Nanobody design against a gamma carbonic anhydrase family protein

The target was a gamma carbonic anhydrase family protein, or possibly one domain of it.

Target sequence: MNAPLILPFGGKTPRIHDSAFVAPGCVIIGDVEIGPQASIWYNCILRADINHIRLGARSNIQDGSVIHVETDYGDGGHPAIIGDDVLIGHMALVHGCTLQDRAFVGMGAIVMDGCVIEGDAMLAAGAMLTPGKRMPSGQLWSGRPAKYMRDLSETDILGMQRGVKGYVHEAGLHAAALKAVAERP

Starting nanobody (VHH): QVQLVESGGGLVQAGDSLRLSCAASGLTSSIFYMGWFRQAPGREREFVASIKWSGGSTYGTDSVKGRFAISRDNAKNTMYLQMNSLKPEDTAVYYCAATTRVFRESEYDYWGQGTQVTVSS

This is the structural model for those sequences.
């Protein structure tokens, strides 16, 4: 089981809150900040070599996902700005975009440069949000390329919030299990 | 470019209230927290209160809990500090600040020029 690789780059060292969980197999490079109770699940790559990555509190990035960024050519480029209580499903590609608080990215989805997913909006599993698109709060988008599918119900939004809380809880269980293995004589 | 301008300071009596304002311009989606700090003569600058800019969650230092309240008006990009039951110990220059960091206790990137609050006995 490979310990996370946490690598300074370009004079910037990743800063990870003590309460965050970073699973084995992760690679985290450069100008990355990870907030309290956030979780980065197994084999994720966060590469902030040419712009920055910010991950807010209680947000999760699930197994095998990749976060990358677009260089700043003098106009700011496209950093990856991920707010609080965001869920990013397994094997997602999140590239140079803004995910507002409580945004939801389904497993296997692709979010491209300059996109904004507003709070309480959901990108369906396997969808591809093409550059520069904005998903309004309360909407579900799907497909490749992603398009509006329907409005989310109150039940949908509550389920999204429960998913985030579930991952905060599970991160604590995984952290304890990994610590127990590491401390065995 | 982010610019922060404080207003609302002044001279008041112990027990009075004041409301400080911080007008912000040039804010980006990267701002995670805004906050108030203060510096009394001969003392180090200290944290007073902060607010998560998108979510509205607030935090305050123990010495001002129950007396000071931080808030915001998103439409005006303005942060407020309502200061009630003021004490002479609250006398200081009050600074607003903003940060792109995800950590509530981290250093702040942008600072205002400060506004003087003087509380006489």
């Amino acid at each position: 089981m490979n310990a996370p690789l946490i690598l300074p780059f370009g004079g910037k060292t990743p800063r990870i809150h003590d309460s965050a969980f970073v699973a084995p197999g992760c690679v985290i490079i450069g100008d990355v900040e990870i907030g309290p109770q956030a979780s980065i699940w197994y084999n994720c790559i966060l590469r902030a070599d040419i712009n920055h990555i910010r991950l807010g509190a209680r947000s999760n990035i699930q197994d095998g996902s990749v976060i990358h960024v677009e260089t700043d050519y003098g106009d700011g480029g496209h950093p990856a700005i991920i707010g609080d209580d965001v869920l990013i499903g397994h094997m997602a590609l999140v590239h140079g975009c803004t995910l507002q608080d409580r945004a939801f990215v389904g497993m296997g989805a692709i979010v491209m440069d300059g996109c904004v997913i507003e709070g309480d909006a959901m990108l369906a599993a396997g969808a591809m949000l093409t550059p520069g698109k904005r998903m309004p709060s309360g909407q579900l988008w799907s497909g490749r390329p992603a398009k509006y599918m329907r409005d989310l119900s109150e039940t949908d939004i509550l389920g999204m919030q429960r998913g985030v809380k579930g991952y905060v809880h599970e991160a604590g269980l995984h952290a304890a299990a990994l610590k127990a293995v590491a401390e065995r004589p | 470019q982010v610019q922060l301008v404080e207003s609302g300071g002044g001279l008041v009596q112990a027990g009075d209230s004041l409301r400080l304002s911080c007008a912000a311009s040039g804010l980006t989606s990267s701002i995670f927290y805004m906050g108030w700090f203060r510096q009394a003569p001969g003392r180090e600058r200290e944290f007073v209160a902060s607010i998560k800019w998108s979510g509205g969650s607030t935090y305050g230092t123990d010495s001002v809990k129950g007396r000071f309240a931080i808030s915001r008006d998103n439409a005006k990009n303005t942060m407020y500090l309502q200061m009630n039951s003021l004490k002479p110990e609250d006398t200081a220059v009050y600074y607003c600040a903003a940060t792109t960091r995800v950590f509530r206790e981290s250093e702040y990137d942008y600072w205002g020029q400060g506004t003087q609050v003087t509380v006489s006995s």

Numbering is sequential along each chain, with no antibody scheme applied. The target site comprised three strand segments (E33–I34, R54–L55, I81–I82) and the surrounding loop residues R15, H17, G35–Q37, G56–R58, G83–D85 and D101. All structures and binding outcomes here were computed, and none was measured. Each trial made swaps in the best design so far, called the reference, and was compared with it.

Trial 1. K52Y with F103G scored far below the reference, which was the starting nanobody. In CDR2, K52 had formed a salt bridge with target D101, while F103 in CDR3 had rested against target R15, H17 and E33. The variant gave up both a charge and a ring, and could not be placed reliably. Either loss may have been responsible.

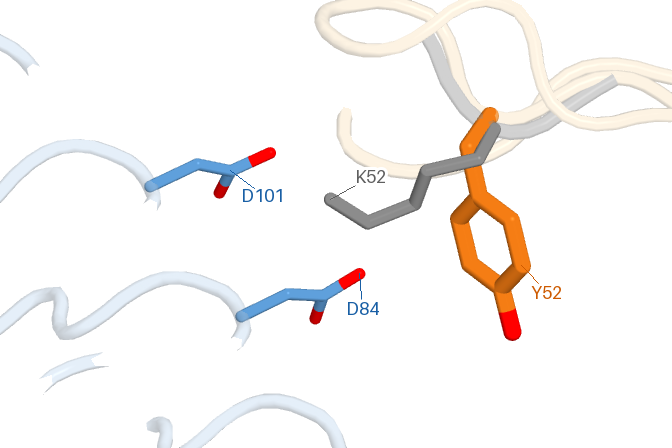
K52Y near target D84 and D101, with the variant laid onto the earlier pose, the old side chain gray, the new one orange and target residues blue. Only one of the repeated predictions is pictured each time, with dashes for its possible hydrogen bonds; the text counts only contacts that most of the models share.

Trial 2. R101G in CDR3 was predicted to bind worse. The arginine had packed and formed a salt bridge with target E33, though it lay near the like charges of target R15 and R54. Glycine only grazed E33 and R54, and binder V102 and E107 also lost contacts. Removing the repulsion apparently did not make up for these losses.

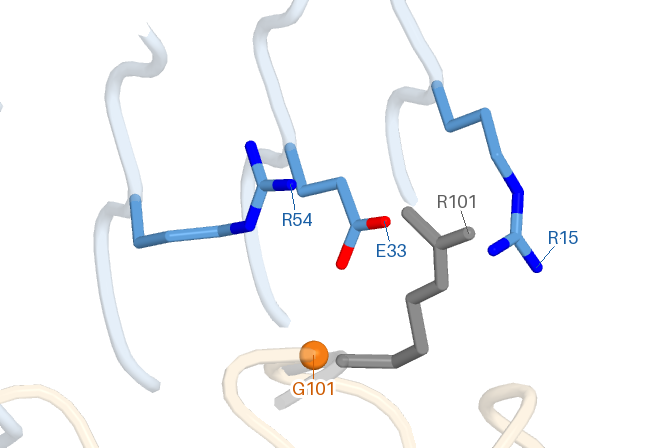
R101G with target R15, E33 and R54.

Trial 3. F32T in CDR1 ranked far lower. The phenyl ring had lain against target R54, G56 and I81, and with threonine no dependable pose emerged. A short, polar side chain probably could not cover that patch.

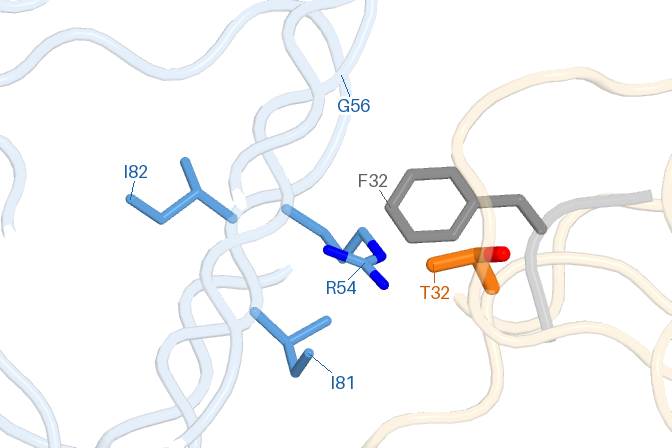
F32T with target R54, G56, I81 and I82.

Trial 4. S30R with F32T was far inferior by the score. Binder S30, also in CDR1, had only brushed target H52. Arginine there did not rescue the loss of the F32 ring, and the pose was again uncertain.

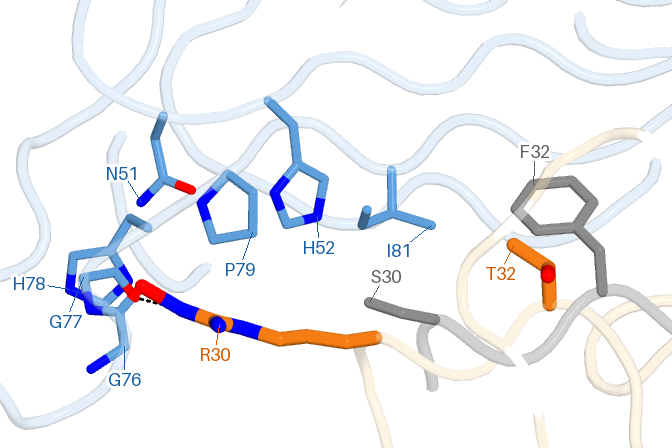
S30R and F32T near target H52, P79 and I81.

Trial 5. R101W was expected to be a much weaker binder, and it had no reliable pose. Tryptophan could not keep the salt bridge to target E33, and its bulk may have fitted poorly among the charged side chains there.

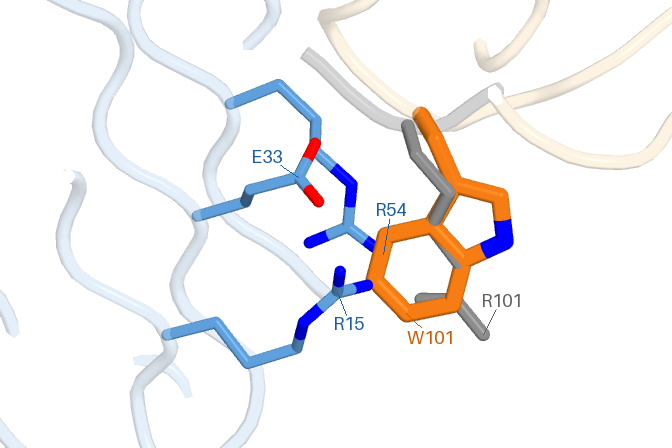
R101W with target R15, E33 and R54.

Trial 6. S54G in CDR2 scored about level with the reference and was not kept. Serine had only skimmed target D101, and glycine made no lasting contact. Binder F103 also lost its packing on target H17. The serine side chain seemed to contribute little.

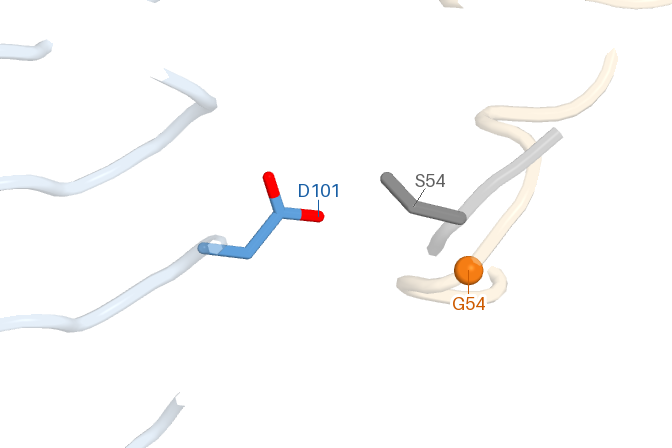
S54G near target D101.

Trial 7. S106Q in CDR3 ranked lower. Neither serine nor glutamine touched the target consistently. Elsewhere, binder L27 and S54 picked up contacts with target G76 and Q100, respectively, while binder V102 lost target I34. These changes did not clearly explain the drop.

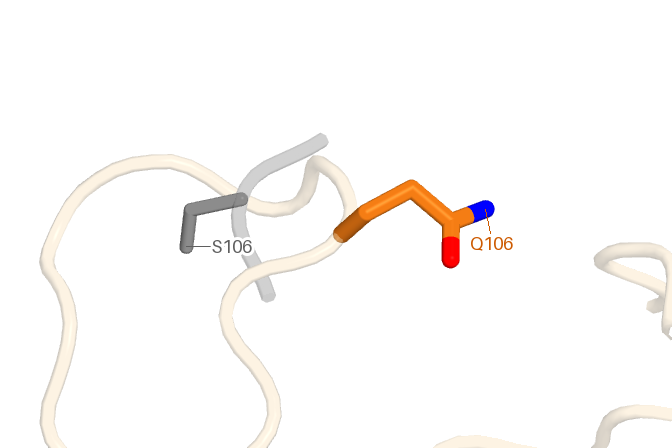
S106Q, with the old binder laid onto the new pose and no target residue close enough to draw.

Trial 8. R101N scored far below the reference and left the pose unresolved. Asparagine is polar but short and neutral, so it probably could not replace arginine's hold on target E33.

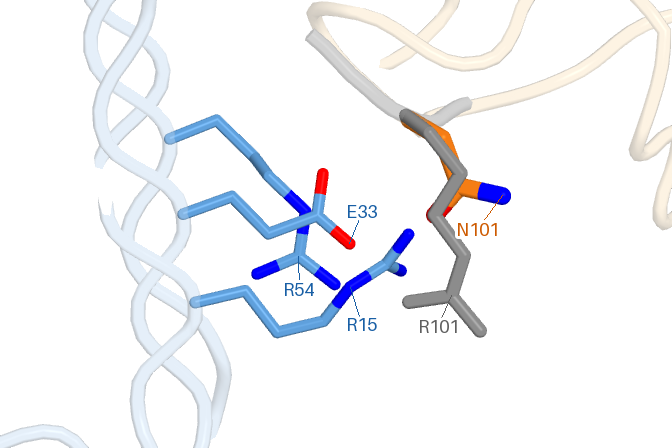
R101N with target R15, E33 and R54.

Trial 9. S106K was predicted to bind worse. Lysine, like serine, found no stable partner, while binder V102 and F103 lost their packing on target I34 and H17, respectively. Since both longer residues at binder position 106 loosened the V102 contact, an indirect effect on CDR3 was plausible.

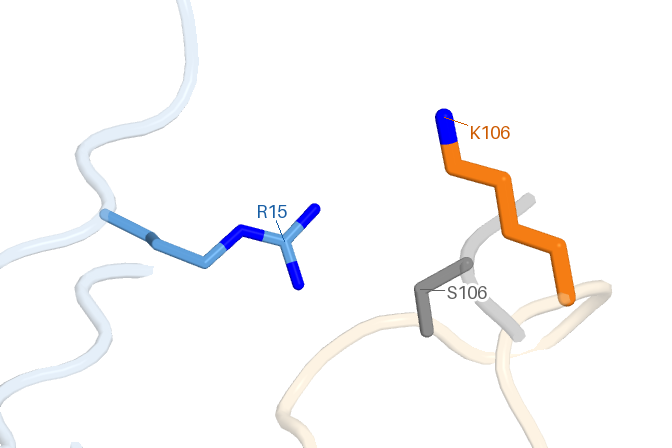
S106K near target R15.

Trial 10. F103I was inferior by the score, and its placement was uncertain. Isoleucine kept the hydrophobic character but lacked the flat ring that had lain against target R15, H17 and E33. This suggested that shape or aromatic character mattered here.

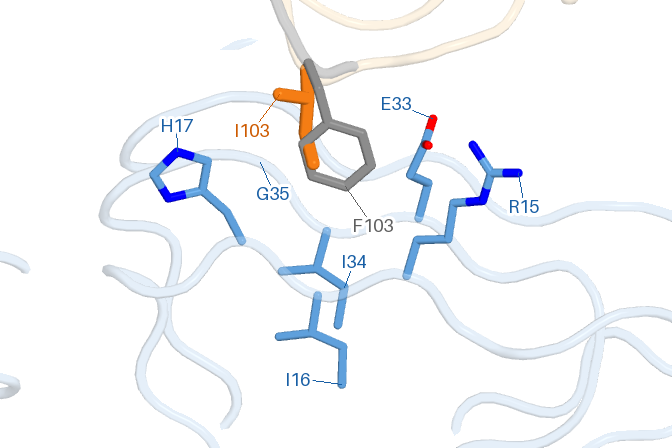
F103I with target R15, H17, E33 and G35.

Trial 11. F32W scored above the starting design and became the reference. Tryptophan kept phenylalanine's contacts with target R54, G56 and I81 and added L55 and G83, so the larger ring probably covered the patch better. Nearby, binder S29 and S30 gained hydrogen bonds to target T98 and H52, respectively. The gain came despite binder V102 losing some packing and E107 losing its salt bridge to target R15.

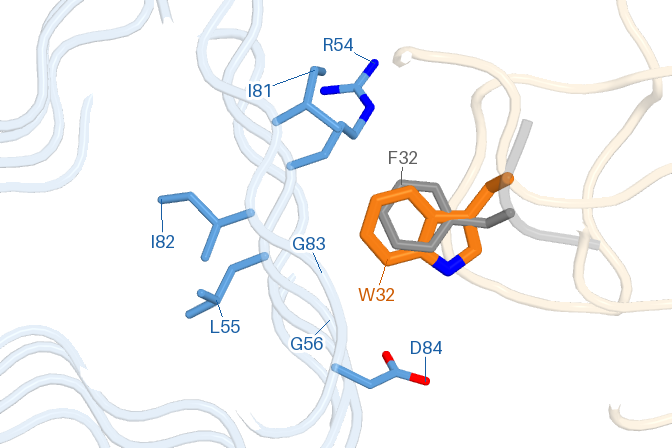
F32W with target R54, L55, G56, I81 and G83.

Trial 12. K52R was expected to be a stronger binder and was carried forward alongside W32. In the reference, lysine already formed salt bridges with target D84 and D101, and arginine kept the same partners. The contacts alone did not explain the gain, although arginine's broad charged group may span two carboxylates more easily.

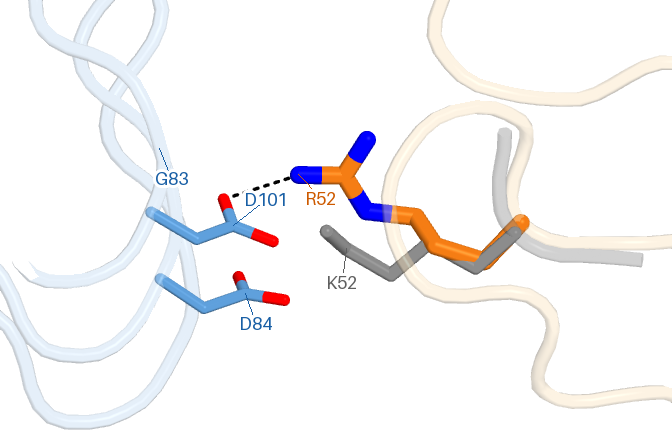
K52R with target G83, D84 and D101.

Trial 13. R52Y ranked far lower, with no trustworthy pose. Neutral tyrosine could not form the salt bridges to target D84 and D101. Unlike trial 1, this isolated the swap, supporting a need for positive charge beside the acidic pair.

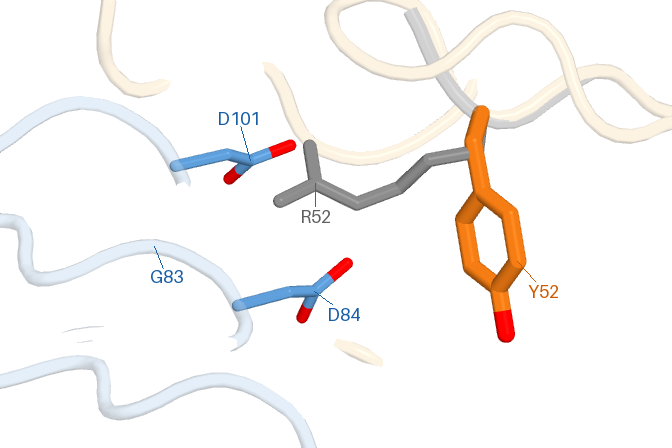
R52Y near target D84 and D101, with the variant laid onto the earlier pose.

Trial 14. G55L in CDR2 was predicted to bind much worse. Glycine had made only marginal contact with target D101, yet the leucine variant could not be placed with confidence. Leucine may have crowded the interface or disturbed a turn that needed glycine's flexibility.

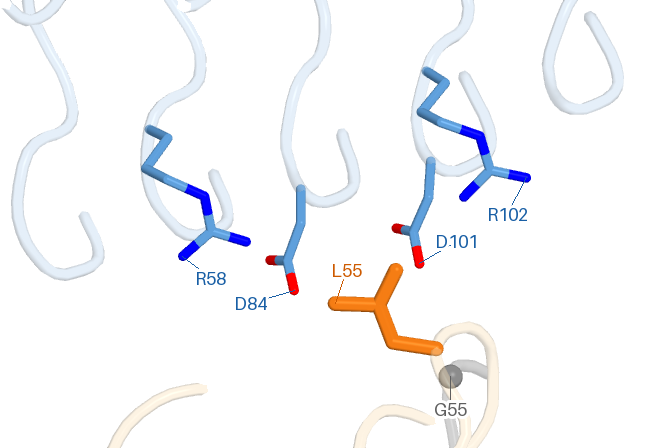
G55L with target R58, D84, D101 and R102.

Trial 15. S30I with V102R scored far below the reference and gave no settled pose. Binder S30 had hydrogen-bonded to target H52, which isoleucine's side chain cannot do. V102 in CDR3 had made a backbone hydrogen bond to target E33 and packed against E33 and R54. Arginine there may have been crowded or repelled by R54, but the two effects could not be separated.

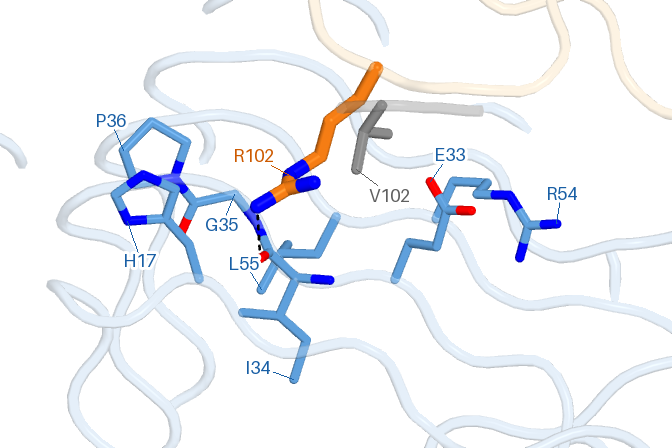
V102R with target E33, I34, G35 and R54.

Trial 16. R101H with R104W, both in CDR3, was superior by the score, and the pair entered the reference. Histidine still packed on target E33, traded the salt bridge for hydrogen bonds to E33 and R15, and probably eased the charge repulsion. Binder R104 had lacked a steady contact, whereas tryptophan lay against target P36 and A57. The pose shifted: binder W32 reached target I82, W32 and Y33 hydrogen-bonded to target D84, and S29 and S30 lost their bonds. Neither swap was tested alone, so the credit belonged to the pair.

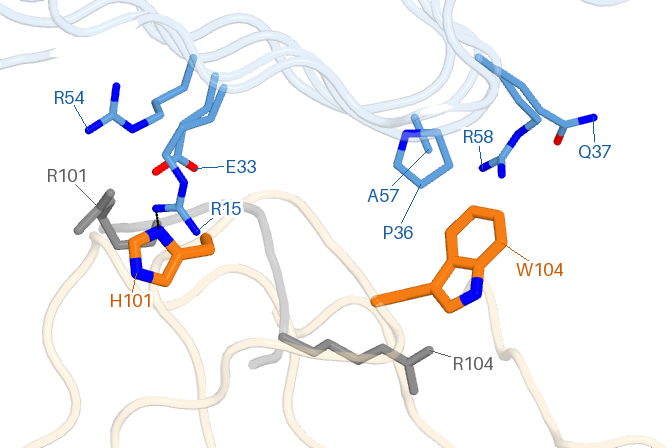
R101H and R104W with target R15, E33, P36, R54 and A57.

Trial 17. S54R was expected to be a much weaker binder. Like serine, arginine only grazed target D101, forming no salt bridge. Binder W32 and Y33 lost their hydrogen bonds to target D84, and W32 lost I82, although a few contacts appeared elsewhere. The long side chain may have unsettled the arrangement around D84.

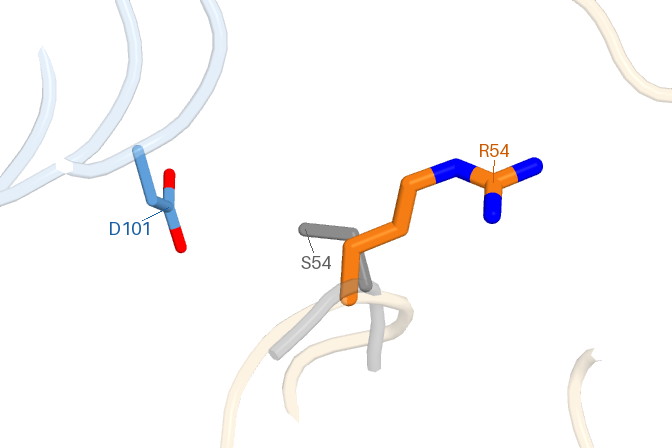
S54R near target D101.

Trial 18. Y33R with V102I ranked far lower. In CDR1, tyrosine's hydrogen bond to target D84 vanished, and arginine found no lasting partner. Isoleucine kept valine's backbone bond to target E33 but exchanged packing on G35 for L55. The pose moved, costing binder W32, Y59 and W104 their respective contacts with target D84, R58 and P36. The decline could not be assigned to either swap alone.

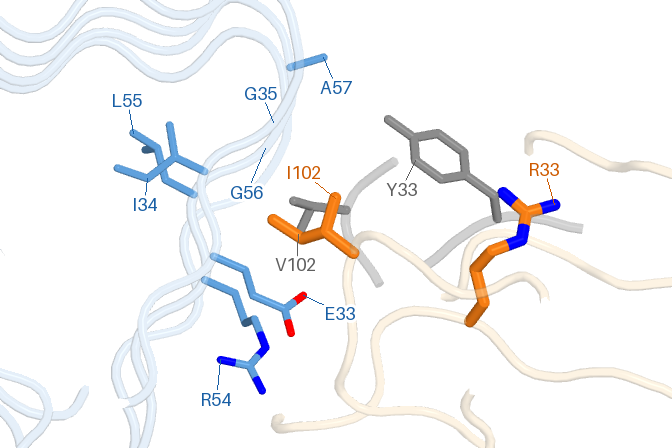
V102I and Y33R, with target E33, I34, G35, R54 and L55 drawn.

The best design overall came from trial 16 and carried F32W, K52R, R101H and R104W. It ranked far higher than the start, and its interface was predicted with confidence.

Final nanobody: QVQLVESGGGLVQAGDSLRLSCAASGLTSSIWYMGWFRQAPGREREFVASIRWSGGSTYGTDSVKGRFAISRDNAKNTMYLQMNSLKPEDTAVYYCAATTHVFWESEYDYWGQGTQVTVSS

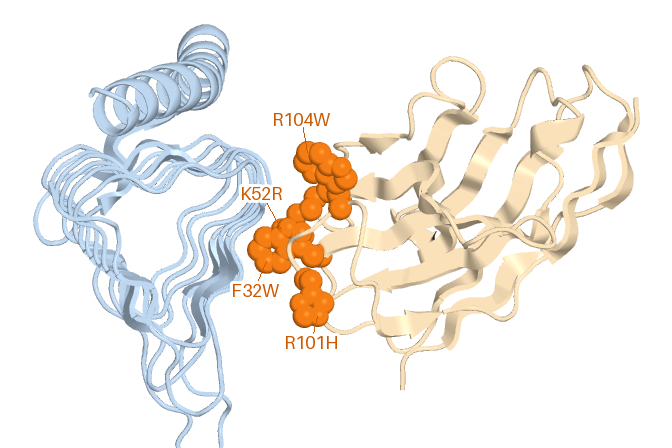
The final complex, with the target pale blue, the binder pale orange and the side chains that differ from the start as orange spheres.

For this target, the predictions favored a large aromatic at binder position 32, with tryptophan covering target R54, G56 and I81–G83. They favored a positive residue at binder position 52, preferably arginine, facing target D84 and D101. In CDR3, they favored H101 and W104 together, the first bonding to target R15 and E33 and the second covering P36 and A57. Between them, compact V102 held target E33 through its backbone, and aromatic F103 lay against R15 and H17. Binder Y33, Y59, E105 and E107 completed the modelled interface through polar contacts with target D84, R58, H17 and R15, respectively.

The predictions disfavored losing the ring at binder position 32 or 103, tyrosine at 52, and glycine, asparagine or tryptophan at 101. They also disfavored the larger residues tried at 54, 55 and 106, even though the original residues there made little or no contact with the target.